Target, an HPF/RaiA family ribosome-associated protein from Streptomyces: MTSDKAQATPTVRLRSDGPVDKDTLDYARAKVDAVVSRPGLPAVTGEVRIVRAARHAEHPWLATADLRVGGHQVVVLAEEATGREVVDKLQDRLRRQTDKAAHAWDDGHRAAAPPWRGGRQSA

Starting design, an 86-residue minibinder: SAMLEIKALLKRLAELIPRKGDKEVRFEIITVIYEIIQYVRANPKEKEKLKKEVIKTAKKILSKTPKSNDFGRKILNVLIDSMEGL

The site lay across the target's β-strands and neighboring loops, where L62, T64, V75 and L77 offered a largely nonpolar surface among charged residues such as R49, D66, R68 and E79. The binder met it with helix 2 (including positions 23 to 41) and helix 4 (including 70 to 82).

All structures and binding changes were computed, and none was measured at the bench. Each round made one or two swaps in the incumbent, the best binder so far.

## Round 1: D70N and I75F

Binder D70 rested against target Q73, and binder I75 against target V75. With both swapped, computed binding went down. N70 hydrogen-bonded to Q73 and F75 still met V75, but binder F71 lost its V75 contact. The added ring may have crowded F71, although neither swap was tested alone.

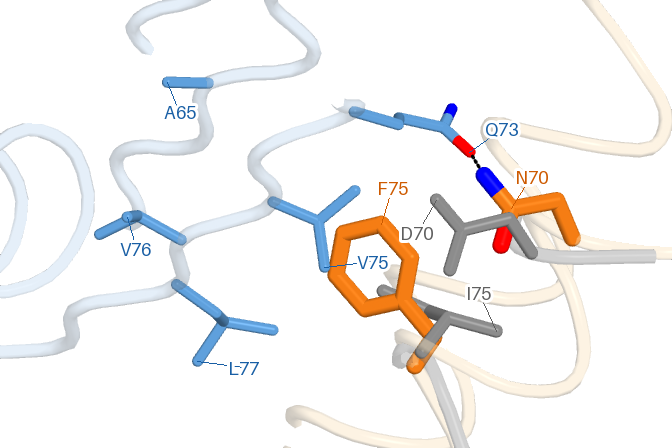
D70N and I75F near target Q73 and V75, with old side chains gray, new ones orange and target residues blue. These views use one predicted model apiece and draw its polar contacts as dashes; the discussion ignores those that don't recur across predictions.

## Round 2: K74N

The binder's K74 lay along target Q73 and V75. Asparagine left predicted affinity about the same and was not kept. It only grazed Q73, suggesting that the lysine's contacts contributed little.

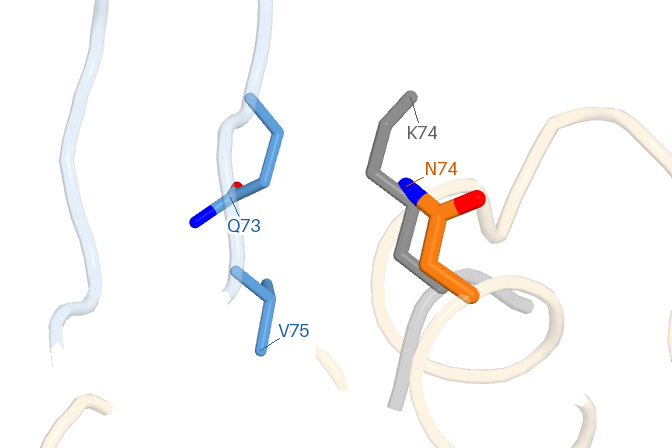
K74N beside target Q73 and V75.

## Round 3: F27T and F71H

Binder F27 leaned on target R49, and binder F71 on target D66 and V75. The pair of swaps was strongly disfavored by the calculation. The binder could no longer be placed reliably, perhaps because nonpolar ring contacts were lost, but neither swap could be singled out.

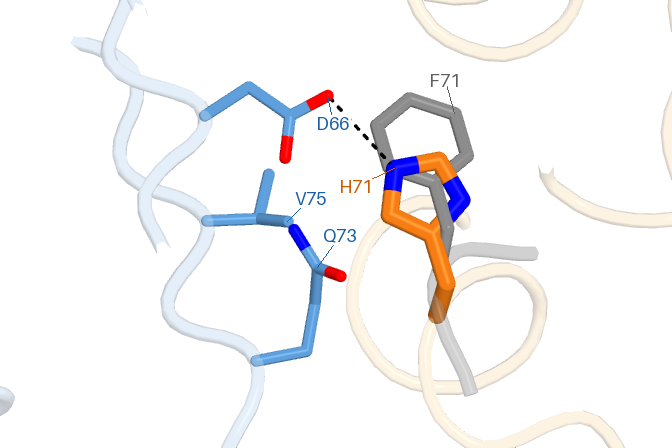
F71H with target D66, Q73 and V75.

## Round 4: Y39V and D70E

Binder Y39 had no consistent target contact, while D70 touched target Q73. Predicted affinity increased greatly, and this variant became the incumbent. V39 stayed out of the interface, whereas E70 formed a salt bridge with target R68 and a hydrogen bond to the Q73 backbone. Glutamate's extra reach is a plausible cause, though V39 may also have contributed.

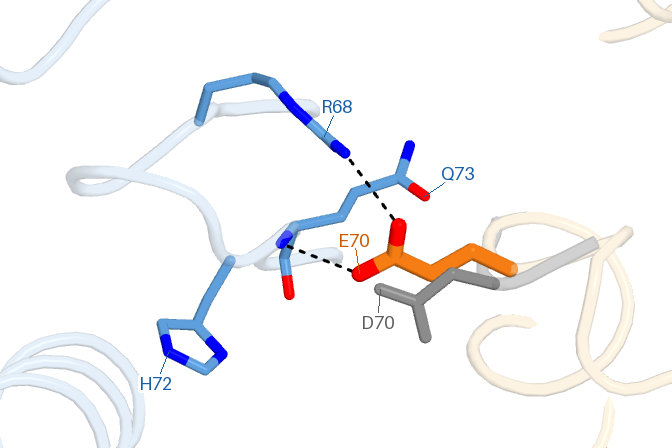
D70E with target R68, H72 and Q73.

## Round 5: Y34F

In the incumbent, Y34 touched target A53, L62 and E79 and hydrogen-bonded to the backbone of target H59. Removing its hydroxyl sent computed binding sharply down. F34 still met L62 and E79, but the backbone bond vanished, as did one from binder Q38 to E79. The hydroxyl probably anchored the helix to the target loop.

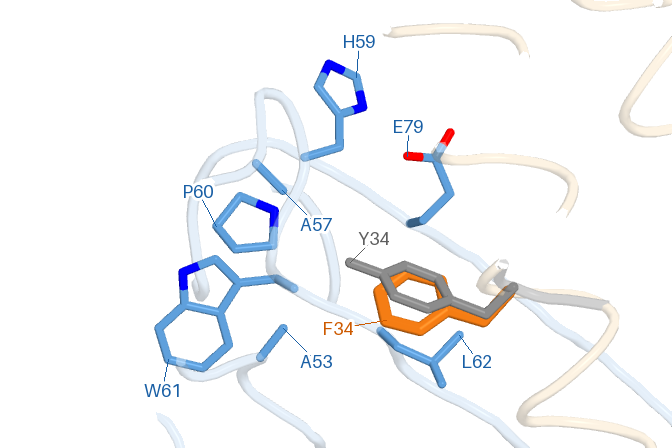
Y34F among target A53, H59, L62 and E79.

## Round 6: Y34M

Methionine next replaced the same tyrosine, with its ring contacts and bond to target H59. The calculation strongly disfavored it. M34 touched only target L62, so a flexible nonpolar chain apparently replaced neither ring nor hydroxyl.

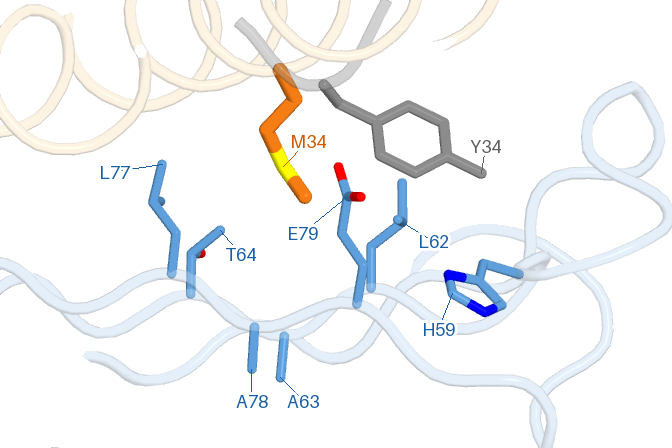
Y34M near target H59, L62 and E79.

## Round 7: I30L

Binder I30 sat against target T64. With leucine, computed binding went up, and the swap was carried forward. L30 reached target V75 as well as T64, and binder E24 gained salt bridges with target R15 and R49. Moving the side-chain branch outward may have let the helix settle better on the sheet.

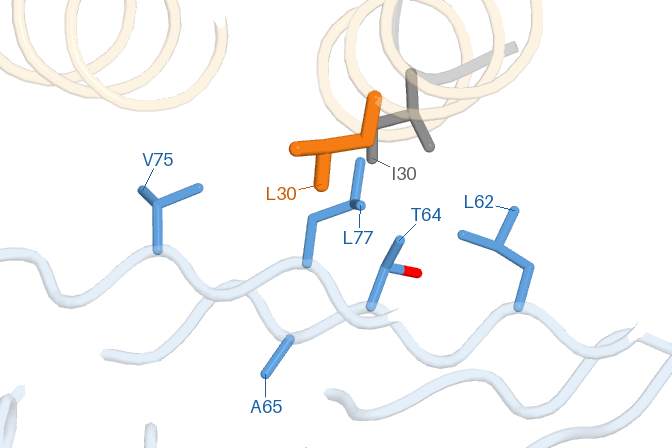
I30L with target T64 and V75.

## Round 8: R41K

Binder R41 lay against target H59, hydrogen-bonded to it and formed a salt bridge with target E79. Predicted affinity decreased with lysine. K41 kept the polar links but lost the packing against H59, which arginine's flat guanidinium group probably supplied better.

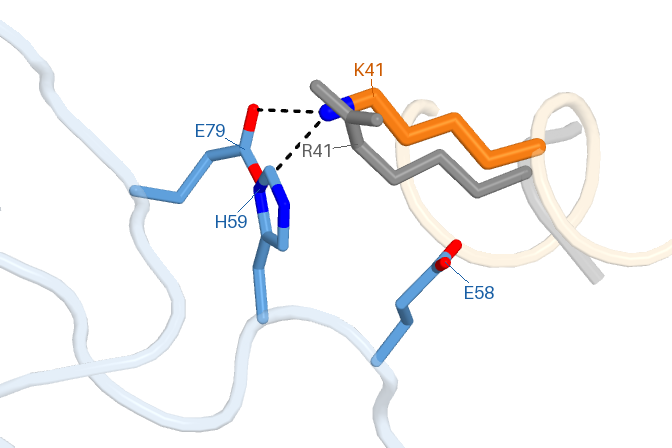
R41K beside target E58, H59 and E79.

## Round 9: K23A and F27Y

Binder K23 paired with target E47 but sat near the target's positive R13, R15 and R49. Binder F27 covered target E47, R49, T64 and D66. Computed binding held roughly level, and the incumbent stayed. A23 lost contact, while Y27 retained R49. Lysine's attraction and repulsion may have offset each other, and tyrosine preserved an aromatic ring.

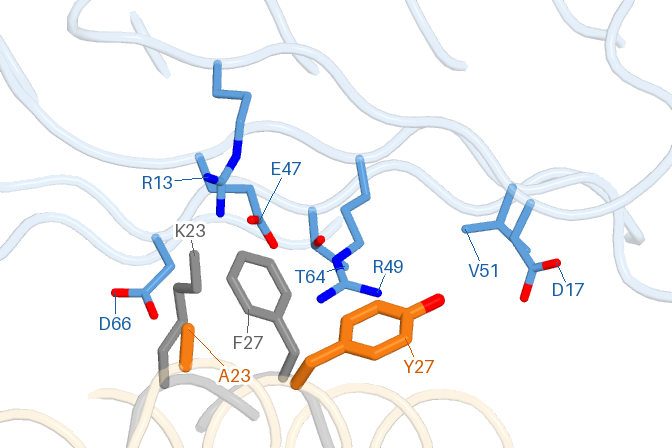
K23A and F27Y near target R13, E47 and R49.

## Round 10: E24Y and Y34H

Binder E24 bridged to target R15 and R49, while Y34 held target H59, L62 and E79. Predicted affinity decreased steeply. Y24 found no lasting partner, and H34 kept only L62. The earlier swaps at 34 suggest that losing tyrosine was enough to explain the drop.

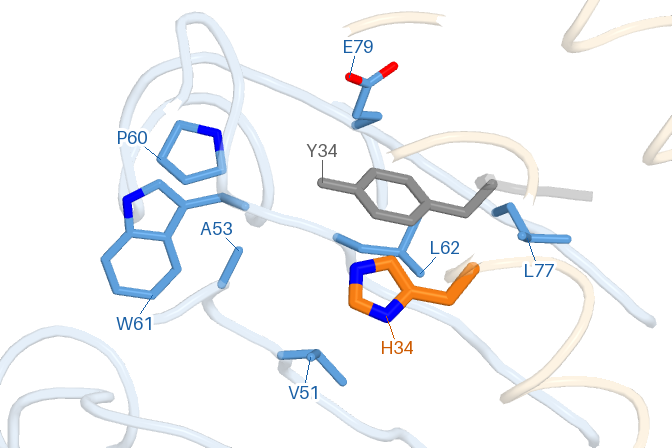
Y34H with target A53, L62 and E79.

## Round 11: Y34V

Valine replaced the binder tyrosine that reached the target's H59 backbone. Computed binding went far down. V34 touched target L62, L77 and E79, and binder Q38 switched its hydrogen bond from E79 to the H59 backbone. Neither adjustment seemed to make up for the tyrosine.

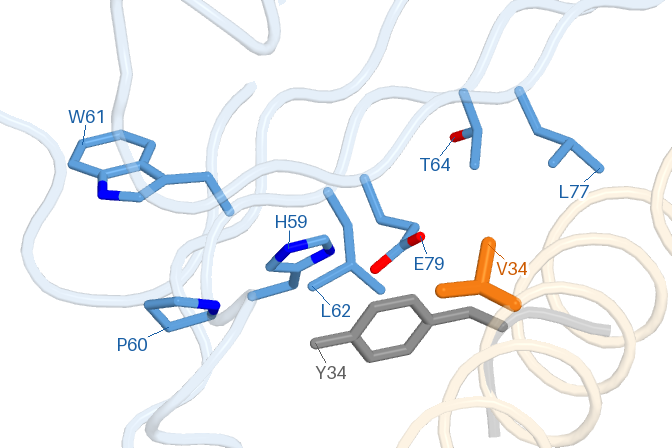
Y34V among target H59, L62, L77 and E79.

## Round 12: K23S and Q38R

Binder K23 paired with target E47, and binder Q38 hydrogen-bonded to target E79. The calculation was indifferent to these swaps, and neither was kept. S23 brushed target R49, while R38 lay against target R55 and A57, where repulsion from R55 may have cancelled any benefit.

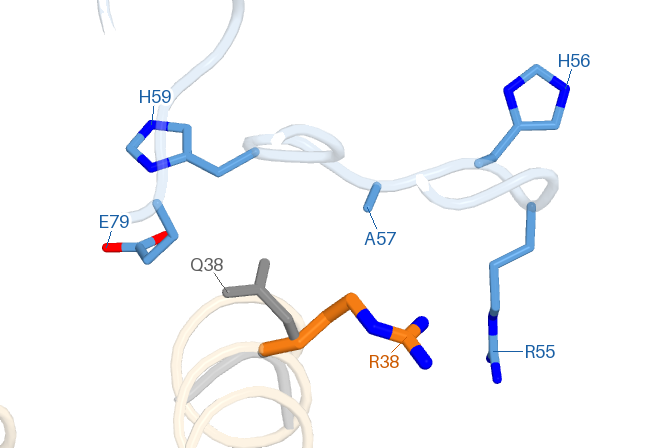
Q38R near target R55, A57 and E79.

## Round 13: R26L

The binder's R26 formed a salt bridge with target D66. Leucine was heavily disfavored by the calculation. It scarcely reached D66, and binder K23 also lost its bridge to target E47. A long, positive side chain appeared important opposite the aspartate.

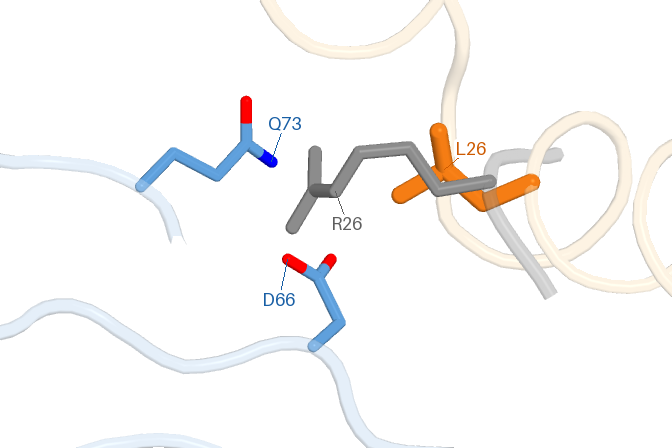
R26L with target D66 and Q73.

## Round 14: K23Q

Binder K23, between target E47 and the nearby arginines, was now swapped alone. Predicted affinity was essentially unchanged, so lysine stayed. Q23 touched E47 without a salt bridge, consistent with attraction and repulsion disappearing together.

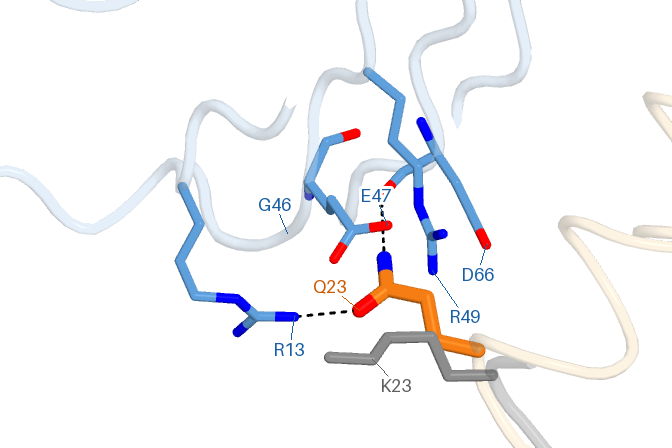
K23Q beside target R13, E47 and R49.

## Round 15: Y34F and Q38R

Binder Y34 and Q38 hydrogen-bonded to the target's H59 backbone and E79, respectively. Swapping both drove computed binding far down. Those bonds were gone, and R38 sat near the like charge of target R55. Since Y34F alone had behaved similarly, the missing hydroxyl was the likely cause.

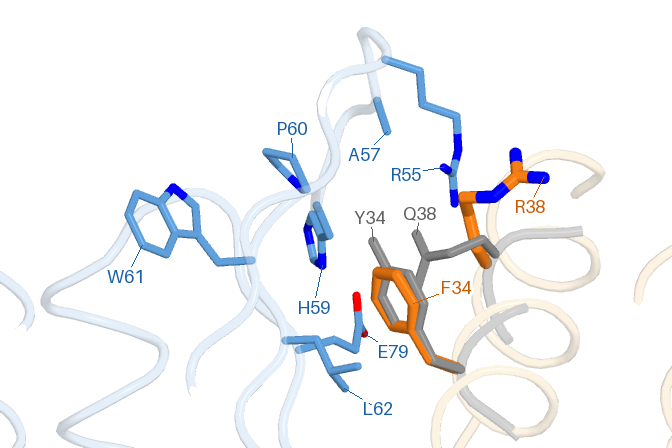
Y34F and Q38R with target R55, H59, L62 and E79.

## Round 16: I75A

In the incumbent, I75 made only glancing contact with target V75. Alanine was favored by the calculation and carried forward. A75 was equally peripheral, but binder V78 now met target V75, and binder F27 shifted from target E47 and T64 to V51. Less bulk may have allowed a closer fit, in keeping with round 1.

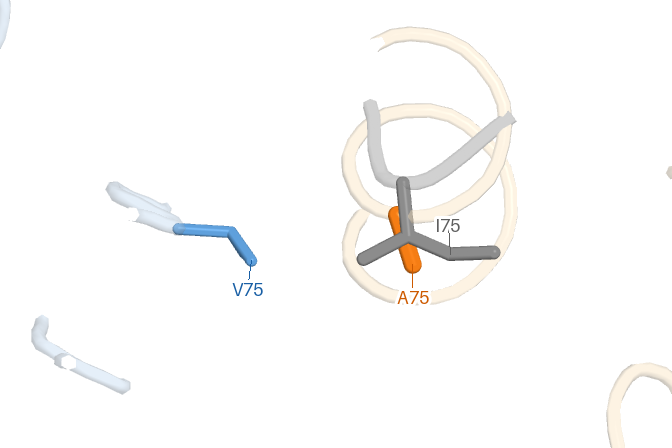
Binder swap I75A opposite target V75.

## Round 17: Q38H

Histidine replaced binder Q38, the hydrogen-bond partner of target E79. Computed binding hardly moved, and glutamine was retained. H38 bonded instead to target H56, which also gained contacts with binder Y34 and E35, apparently an even trade.

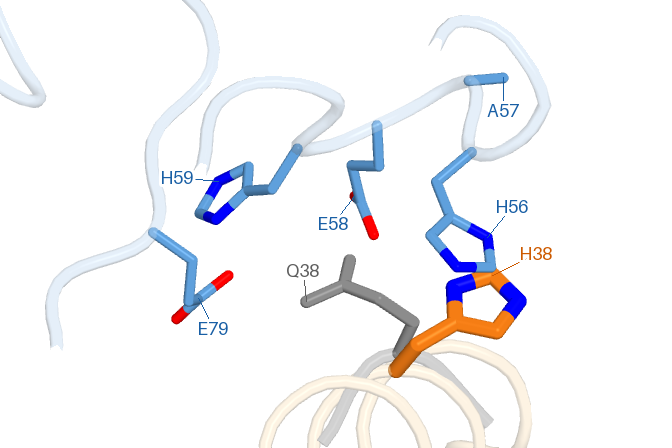
Q38H near target H56 and E79.

## Round 18: E24G and F71S

Binder E24 paired with target R15 and R49, and binder F71 covered target D66, Q73 and V75. Predicted affinity stayed about level, leaving the incumbent in place. G24 lost the salt bridges, while S71 hydrogen-bonded to D66 and touched Q73. The contacts do not fully explain this tolerance, which hints that F27T was the costlier swap in round 3.

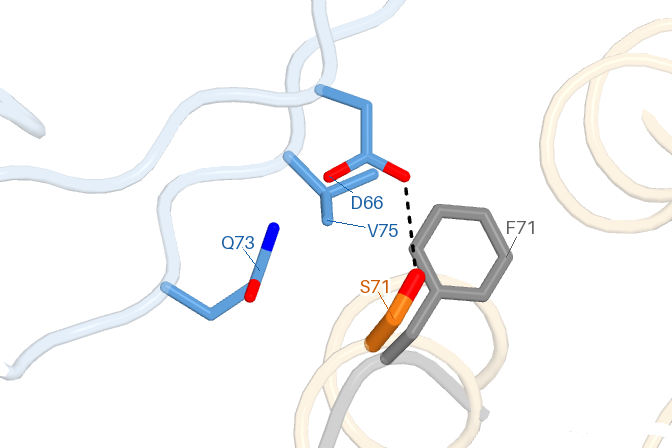
F71S with target D66, Q73 and V75.

## Round 19: K74Q and S82E

Binder K74 rested on target Q73 and V75, while S82 had no regular target partner. The calculation showed no clear preference, and the incumbent stood. Q74 added hydrogen bonds to the backbone of Q73 and V75. E82 bridged to target R93 but approached the negative target E79, so gains and costs may have balanced.

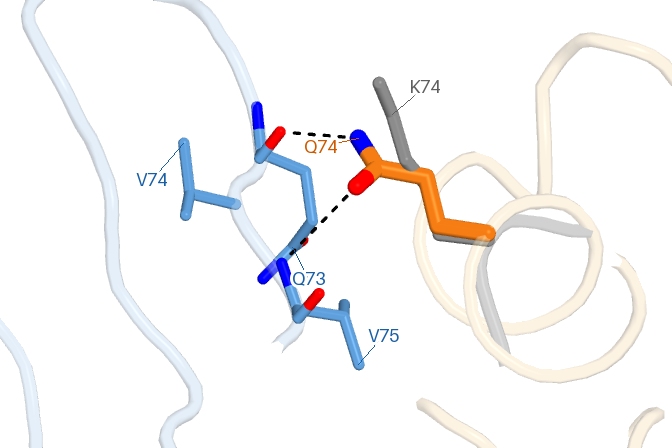
K74Q alongside target Q73, V74 and V75.

## The final design and what the target wants

The best design carried I30L, Y39V, D70E and I75A, and its predicted affinity was far above that of the start.

Final sequence: SAMLEIKALLKRLAELIPRKGDKEVRFEILTVIYEIIQVVRANPKEKEKLKKEVIKTAKKILSKTPKSNEFGRKALNVLIDSMEGL

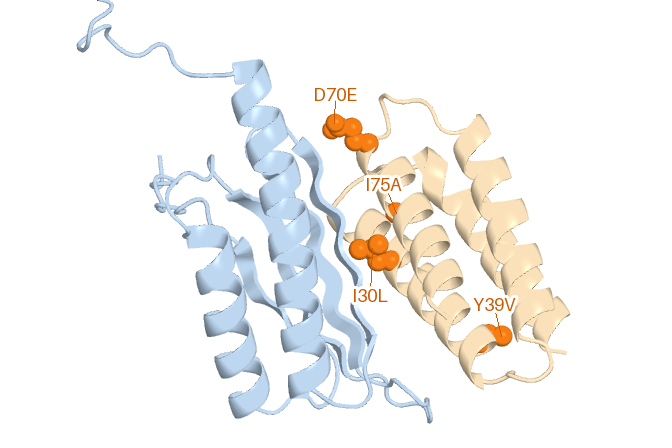
The final complex, with the target pale blue, the binder pale orange and side chains that differ from the start as orange spheres.

The predictions favor a binder anchored through helix 2. The clearest preference is tyrosine at 34, with its ring on target L62 and E79 and its hydroxyl available to the H59 backbone. They also favor arginine at 26 opposite target D66, arginine at 41 against target H59 and E79, and leucine at 30 over target T64 and V75. An aromatic ring at 27, on target R49, is probably useful, although that position was never changed alone.

On helix 4, the predictions favor a small residue at 75 and a glutamate at 70 that reaches target R68, the latter tested only together with valine at 39. Binder positions 23, 24, 38, 71, 74 and 82 each tolerated at least one swap without a computed gain, even where new hydrogen bonds appeared.

The changes to avoid, by these calculations, are replacing Y34 (even with phenylalanine), putting leucine at 26 or lysine at 41, and combining F27T with F71H or D70N with I75F.